Reading a minibinder interface on a bacterial PepSY domain

The surface covered by the binder consisted of an exposed strand of the target, the helix lying beside it and the loop leading into that helix. The target was a bacterial PepSY domain-containing protein, possibly one domain of a longer chain, and the binder was a 94-residue minibinder. All structures and binding outcomes here were computed, and none was measured.

Target sequence: MTTNNLAVSRRRPGITCDEALRTARQDAEAVYGDLLPAYRITLVYRQDGWHVDYDLVQPLTAGGGPHYVIDGTTGQIVFKRYEQ

Starting binder: SLNEIIKSATVTVGGIDVKVTAIKKDGKITITVEVDNGTIIVEFDEEDFKNGKAFPFGVRDGEIILPKEFQDKFDKESLKIIAKTILEVISSLQ

Co-folded model of the target and the binder:
Amino acid sequence: MTTNNLAVSRRRPGITCDEALRTARQDAEAVYGDLLPAYRITLVYRQDGWHVDYDLVQPLTAGGGPHYVIDGTTGQIVFKRYEQ
Amino acid sequence: SLNEIIKSATVTVGGIDVKVTAIKKDGKITITVEVDNGTIIVEFDEEDFKNGKAFPFGVRDGEIILPKEFQDKFDKESLKIIAKTILEVISSLQ
């Protein structure tokens, strides 16, 4: 096993990127359905958890998709906003 | 920018090109995974990666983190190759 950053990252105090994305996708499918593949997905880890943003491929004035904050410890949605 | 490091790699899995780009700037790492009709962007502080708070795609115990649109295109072995590529590109940021 390496002693680099990857070895340190195996300790897991909280929710991973894939867990946050799965939770956001489950919620977003109920509202956006077939529209979701048109969106770019951005996940940003911050102090308050994973920020998950669905935005249109091209830069428009409005994002047009759902936005979430997923608690980094519990994995629960603590904020969401739809932009249909 | 002079403070920006950009590394990328492309792998072909199942006949589909997957481009992985990693950018390191101002203590942040941004990873972009692009396929024909989908893009996912993940950003985290380098310190959070070092201390295990933020994991990139597919690093943890083989868990697959790509959205369903990507997962429907790739079998499990292909997803592992994509995850390995992401890790290799991140490690090349020095």

In the starting model, the binder's fourth strand, T39 to E43, paired with the target strand through backbone hydrogen bonds to target I41, L43 and Y45. Binder D48, K53 and A54 surrounded target Y45. Further along the binder, F55 and R60 met the target loop, while I65, P67 and E69 followed the target helix. Each design was made from the best one so far, called the parent, and compared with it.

The takeaway for F49N+A54P+I65A was that predicted binding deteriorated sharply. In the parent, binder F49 in the first helix had no stable target contact, while loop residues A54 and I65 rested against target Y45 and D18, respectively. The variant could not be placed on the target with confidence. Lost hydrophobic bulk or a constrained backbone might have been responsible, but this design did not separate them.

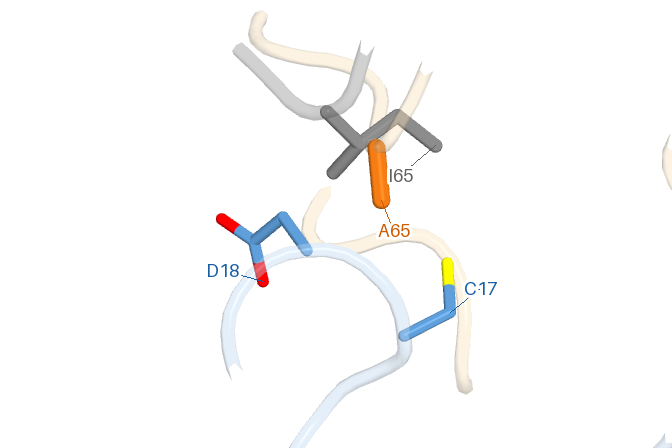
Binder I65A is shown near target C17 and D18, with the old side chain gray, the new one orange and target residues blue. Each close-up shows one of several predicted models, with close polar atoms joined by dashes; the text goes by what most predictions agree on, which may be fewer bonds.

Once E63D was made, the binder was predicted to grip the target far more loosely than the parent did. Binder E63, in a loop, had only grazed target D18, yet the aspartate variant had no reliable binding arrangement. Aspartate keeps the negative charge on a side chain one carbon shorter, and so faint a contact did not explain so large an effect.

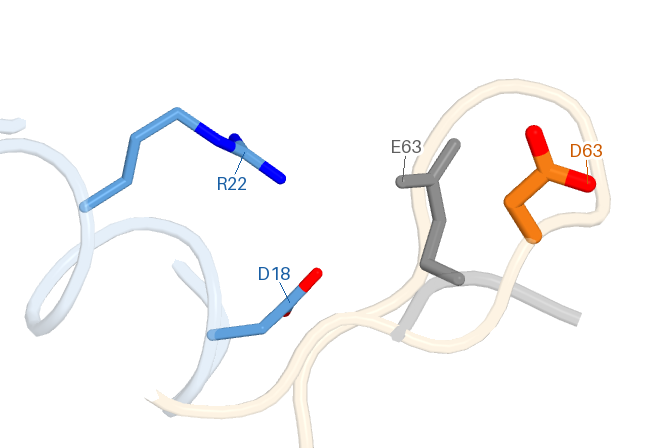
Binder E63D is laid onto the parent's pose near target D18 and R22.

The K68M variant bound the target much worse in the prediction. Binder K68, in the second helix, had lightly brushed target R25 and E29, and with methionine no dependable complex emerged. Methionine has similar reach but no charge, so a loose attraction to target E29 may have been lost.

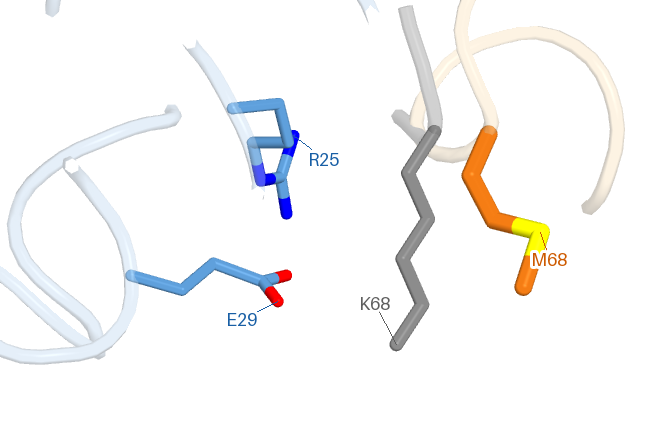
Binder K68M is overlaid on the parent's pose beside target R25 and E29.

R60H, when placed in the parent, shifted predicted binding very unfavorably. Binder R60 had reached from its loop to lie against target T16 and hydrogen-bond to the backbone of target G14, despite the nearby positive charge of target R12. The variant's placement was uncertain. Histidine is shorter and mostly neutral, and probably could not reproduce the arginine's contacts.

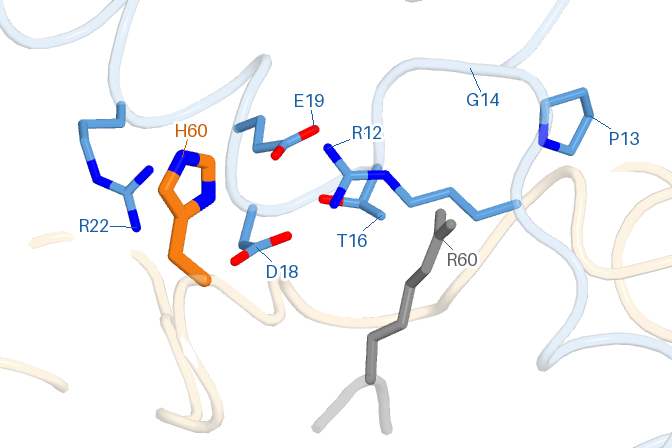
Binder R60H is laid onto the parent's pose near target R12, G14, T16 and E19.

With I40W+E43V+F55L, the modelled binder held the target far less firmly. On the pairing strand, binder I40 had touched target I41, and binder E43 had lain against target V44 while bonding through its backbone to target L43 and Y45. Binder F55 had covered target T16. No trustworthy arrangement remained. A bulky tryptophan could have crowded the paired strands, although either of the other mutations might have mattered as much.

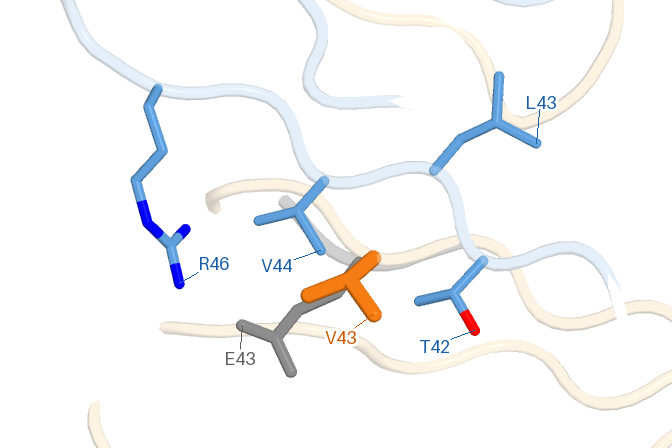
Binder E43V is overlaid on the parent's pose with target T42, L43, V44 and R46.

When E63Q was made, the binder was expected to bind about equally well, and the parent was retained. The glutamine gave up the faint contact with target D18, and elsewhere binder I40 lost its packing against target I41. Glutamine keeps glutamate's length without its charge. Set beside E63D, this suggested that length or backbone preference mattered more than charge in this part of the loop.

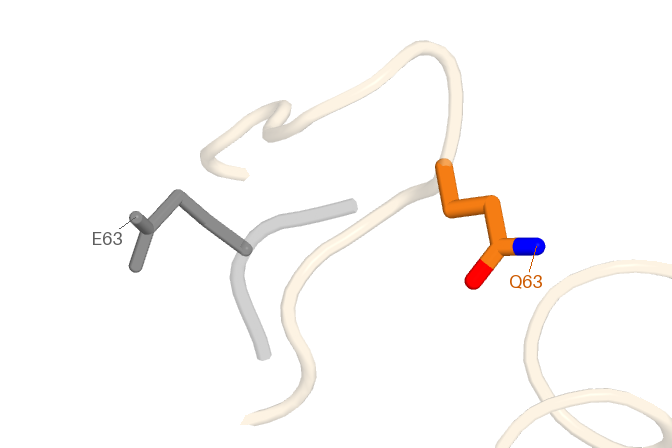
Binder E63Q is shown with the parent laid onto the new pose and no target residue close enough to draw.

For K50H, the takeaway was that predicted binding deteriorated. Neither lysine nor histidine at this position in the binder's first helix made a lasting target contact, although the binder moved on the target. Direct contacts did not account for the loss.

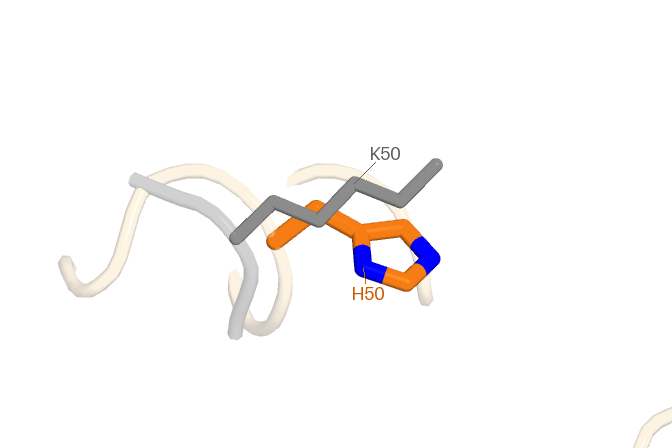
Binder K50H is shown with the parent overlaid on the new pose and no target residue within drawing range.

Once A54P was made alone, the predicted grip was far looser than the parent's. Binder A54 had nestled against target Y45, and the proline variant found no convincing placement. Proline restricts the backbone and removes its amide hydrogen, which may have distorted the loop. This mutation was thus sufficient for a large loss, though that did not clear F49N or I65A, its earlier companions.

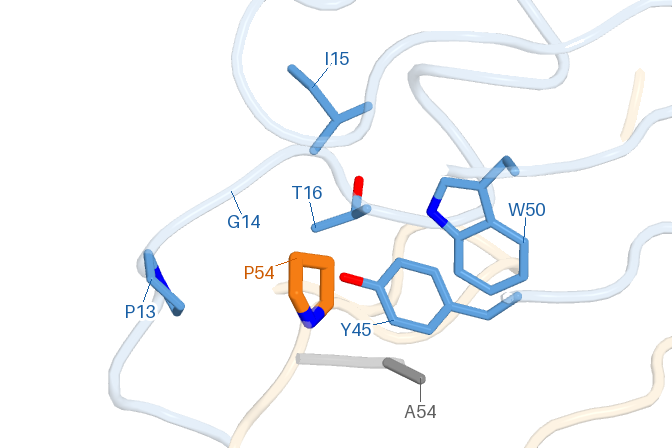
Binder A54P is laid onto the parent's pose near target T16, Y45 and W50.

The E69N variant was computed to bind the target much worse. Binder E69, in the second helix, had formed a salt bridge with target R25 and touched target P37. With asparagine, the complex was no longer well defined. A shorter, neutral side chain cannot form that ion pair, which plausibly secured this end of the interface.

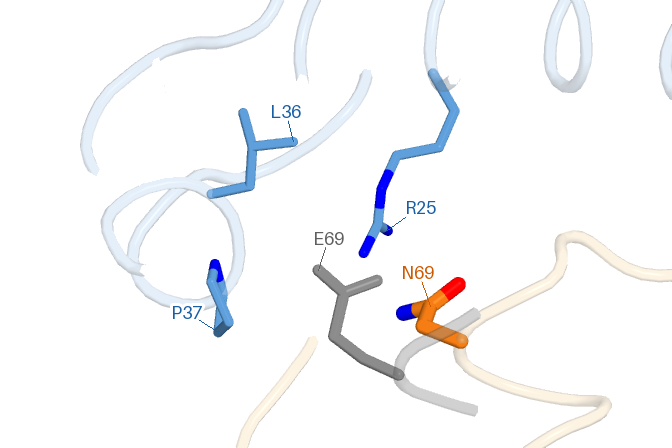
Binder E69N is overlaid on the parent's pose beside target R25, L36 and P37.

D45Y+F49Y+I65K, when placed in the parent, shifted predicted binding very favorably. Binder positions 45, in the fourth strand, and 49, in the first helix, had no stable target contact before or after. Binder K65 lay against target D18 as the isoleucine had, while binder I40 loosened from target I41. A lysine offers both a hydrocarbon stem for packing and a positive tip, so it probably suited the acidic target D18 and E19 better. The tyrosines might also have helped through the binder's fold, and no mutation could be credited alone. All three were carried forward in the new parent.

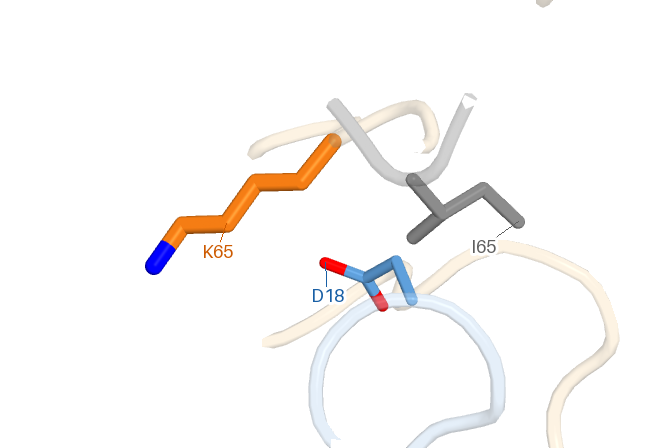
Binder I65K is shown beside target D18, with the previous binder laid onto the new pose.

With R60I, the binder was predicted to hold the target much less firmly. In the new parent, binder R60 had hydrogen-bonded to the target G14 backbone and formed a salt bridge with target E19. Isoleucine can do neither, and it kept no regular target contact. The binder shifted: its I40 met target L43, and its P56 gained a backbone bond to target C17 and packing against target W50. Meanwhile, binder I41 lost its backbone bond to target I41 and its contact with target T42, and binder E43 lost its backbone bond to target L43. The new contacts apparently did not compensate for the frayed strand pairing.

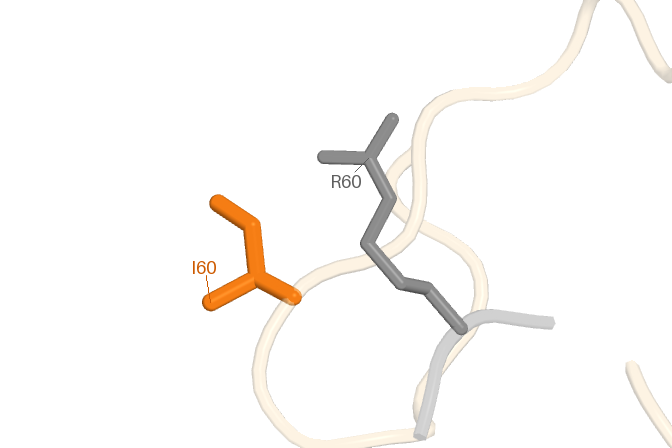
Binder R60I is shown with the parent laid onto the new pose and no target residue near enough to include.

When E69F was made, the binder was expected to bind far worse. In this parent, binder E69 had lain against target R25 and I41 and kept its salt bridge to R25. The variant could not be positioned reliably. Since both a small polar replacement and a large aromatic one fared badly, the negative charge seemed the likely requirement.

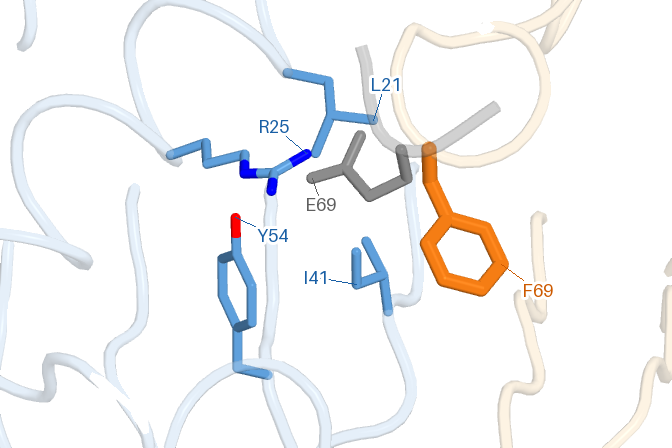
Binder E69F is shown with target L21, R25, I41 and Y54.

The takeaway for E43L+P67Y+E69I was a steep decline in computed binding. Binder E43 had paired with the target strand beside V44, binder P67 had rested on target L21, and binder E69 had engaged target R25. No credible complex was left to inspect. Removing the acid at position 69 again fitted the result, but a bulky tyrosine in place of proline, or the leucine on the strand, could have contributed.

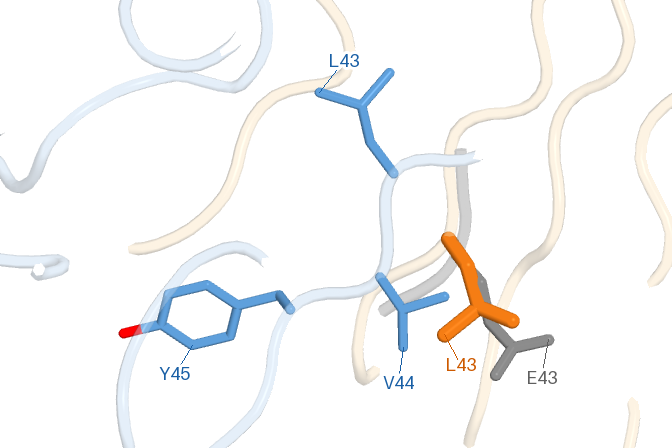
Binder E43L is laid onto the parent's pose beside target L43, V44 and Y45.

Once I40E+K53Y+E69F was made, the modelled grip was much looser than the parent's. Binder I40 had skimmed target I41 and L43, binder K53 had leaned on target Y45, and binder E69 had paired with target R25. The variant's binding arrangement was unresolved. Glutamate is generally a poor neighbor for hydrophobic side chains, but E69F had already caused a large loss alone, so little could be learned about the other two mutations.

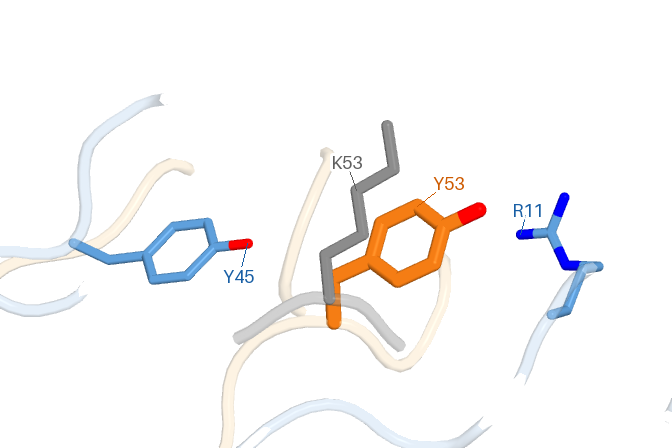
Binder K53Y is overlaid on the parent's pose near target R11 and Y45.

The D48F+P56K+G58Q variant was predicted to bind far worse. Binder D48, in the first helix, had contacted target Y45. In the following loop, P56 had just reached target C17, and G58 target T16 and D18. The variant had no dependable placement. Proline and glycine have unusual backbone preferences, so replacing both may have reshaped the loop, though crowding by the new phenylalanine was also possible.

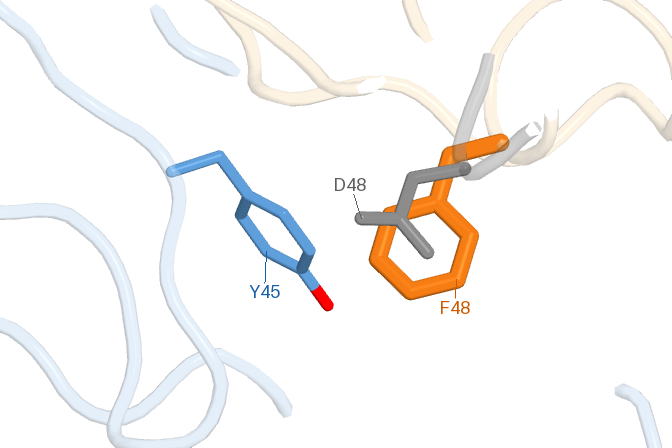
Binder D48F is laid onto the parent's pose next to target Y45.

R60K, when placed in the parent, moved predicted binding strongly in the unfavorable direction. The binder arginine's links to target G14 and E19 disappeared, the lysine made no persistent contact, and the binder sat differently on the target. Positive charge alone therefore seemed insufficient. Together with the histidine and isoleucine variants, this pointed to arginine's reach and its broad hydrogen-bonding tip.

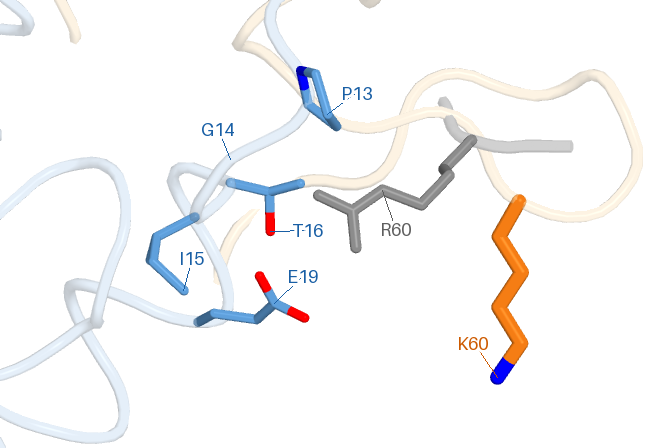
Binder R60K is shown with target P13, G14, T16 and E19.

With G38P, the binder held the target more firmly in the prediction. Binder G38, in the loop just before the pairing strand, had made no stable contact, and the proline only grazed target Y39. Elsewhere, binder F57 gained packing against target D18, and binder R60 against target P13. Replacing flexible glycine with proline may have steadied the entry to the strand, so the benefit was possibly indirect. This design became the parent.

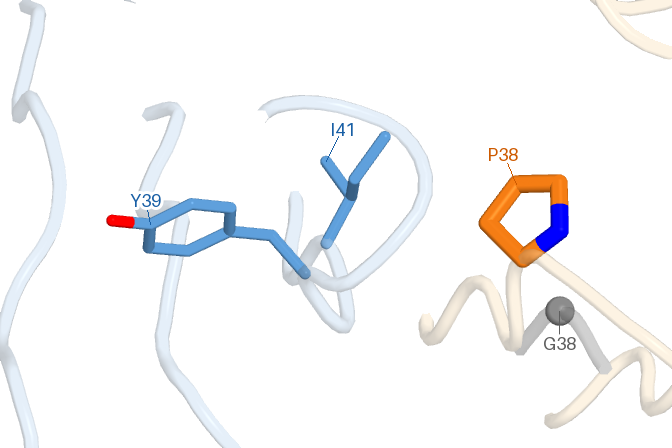
Binder G38P is shown beside target Y39 and I41.

When I40T+E43P+R60E was made, the binder was expected to bind much worse. Binder I40 had touched target I41, and binder R60 target P13. Binder E43 had made backbone bonds to target L43 and Y45, lain against target V44 and formed a salt bridge with target R46. No reliable complex resulted. Each mutation was suspect: threonine reduced the hydrophobic surface, proline removed an amide hydrogen from the pairing strand, and glutamate reversed the charge at an already sensitive position.

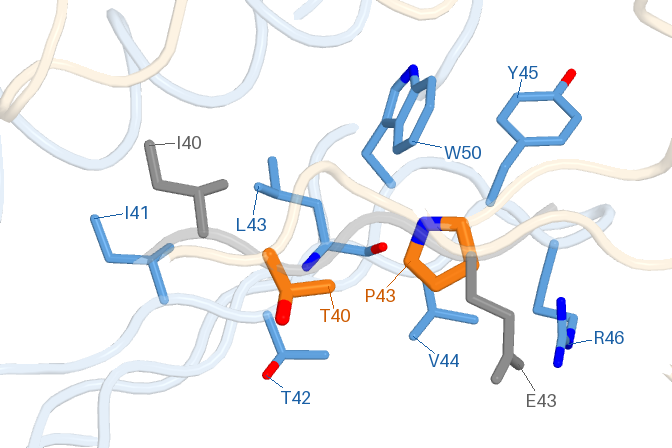
Binder E43P+I40T is laid onto the parent's pose along target I41 to R46, with target W50.

The best design overall was the starting binder with G38P+D45Y+F49Y+I65K, and its predicted binding was far better than at the start, with a confidently modelled interface.

Final binder: SLNEIIKSATVTVGGIDVKVTAIKKDGKITITVEVDNPTIIVEFYEEDYKNGKAFPFGVRDGEIKLPKEFQDKFDKESLKIIAKTILEVISSLQ

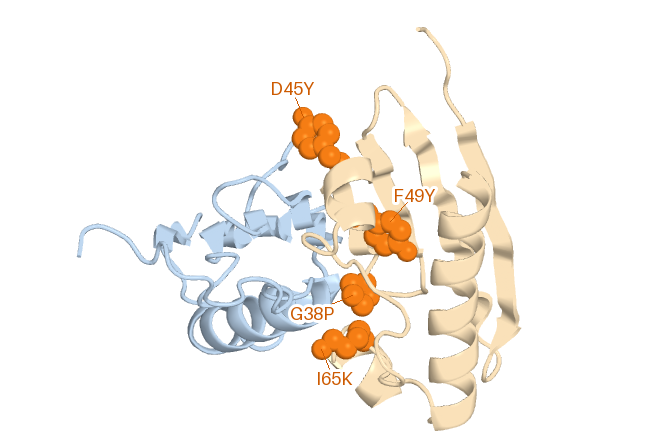
The whole final complex is shown with the target pale blue, the binder pale orange and the side chains that differ from the start as orange spheres.

Against this target, the predictions favored a binder strand at positions 39 to 43 paired with the target's backbone. Hydrophobic binder I40 and V42 covered target I41, C17 and W50, and acidic binder E43 faced target R46. Beside the strand, binder D48, K53 and a small A54 enclosed target Y45, while aromatic F55 and F57 covered target T16 to D18. Along the target helix, the favored design matched charges: binder K65 formed salt bridges with target D18 and E19, and binder E69 with target R25, with compact binder P67 on target L21 between them.

The predictions also favored arginine specifically at binder position 60, lysine over the replacements tried at 50 and 68, and glutamate or glutamine over aspartate at 63. Proline suited position 38, ahead of the strand. What they argued against most clearly was proline at 54, replacing the arginine at 60 even with lysine, and removing the acid at 69.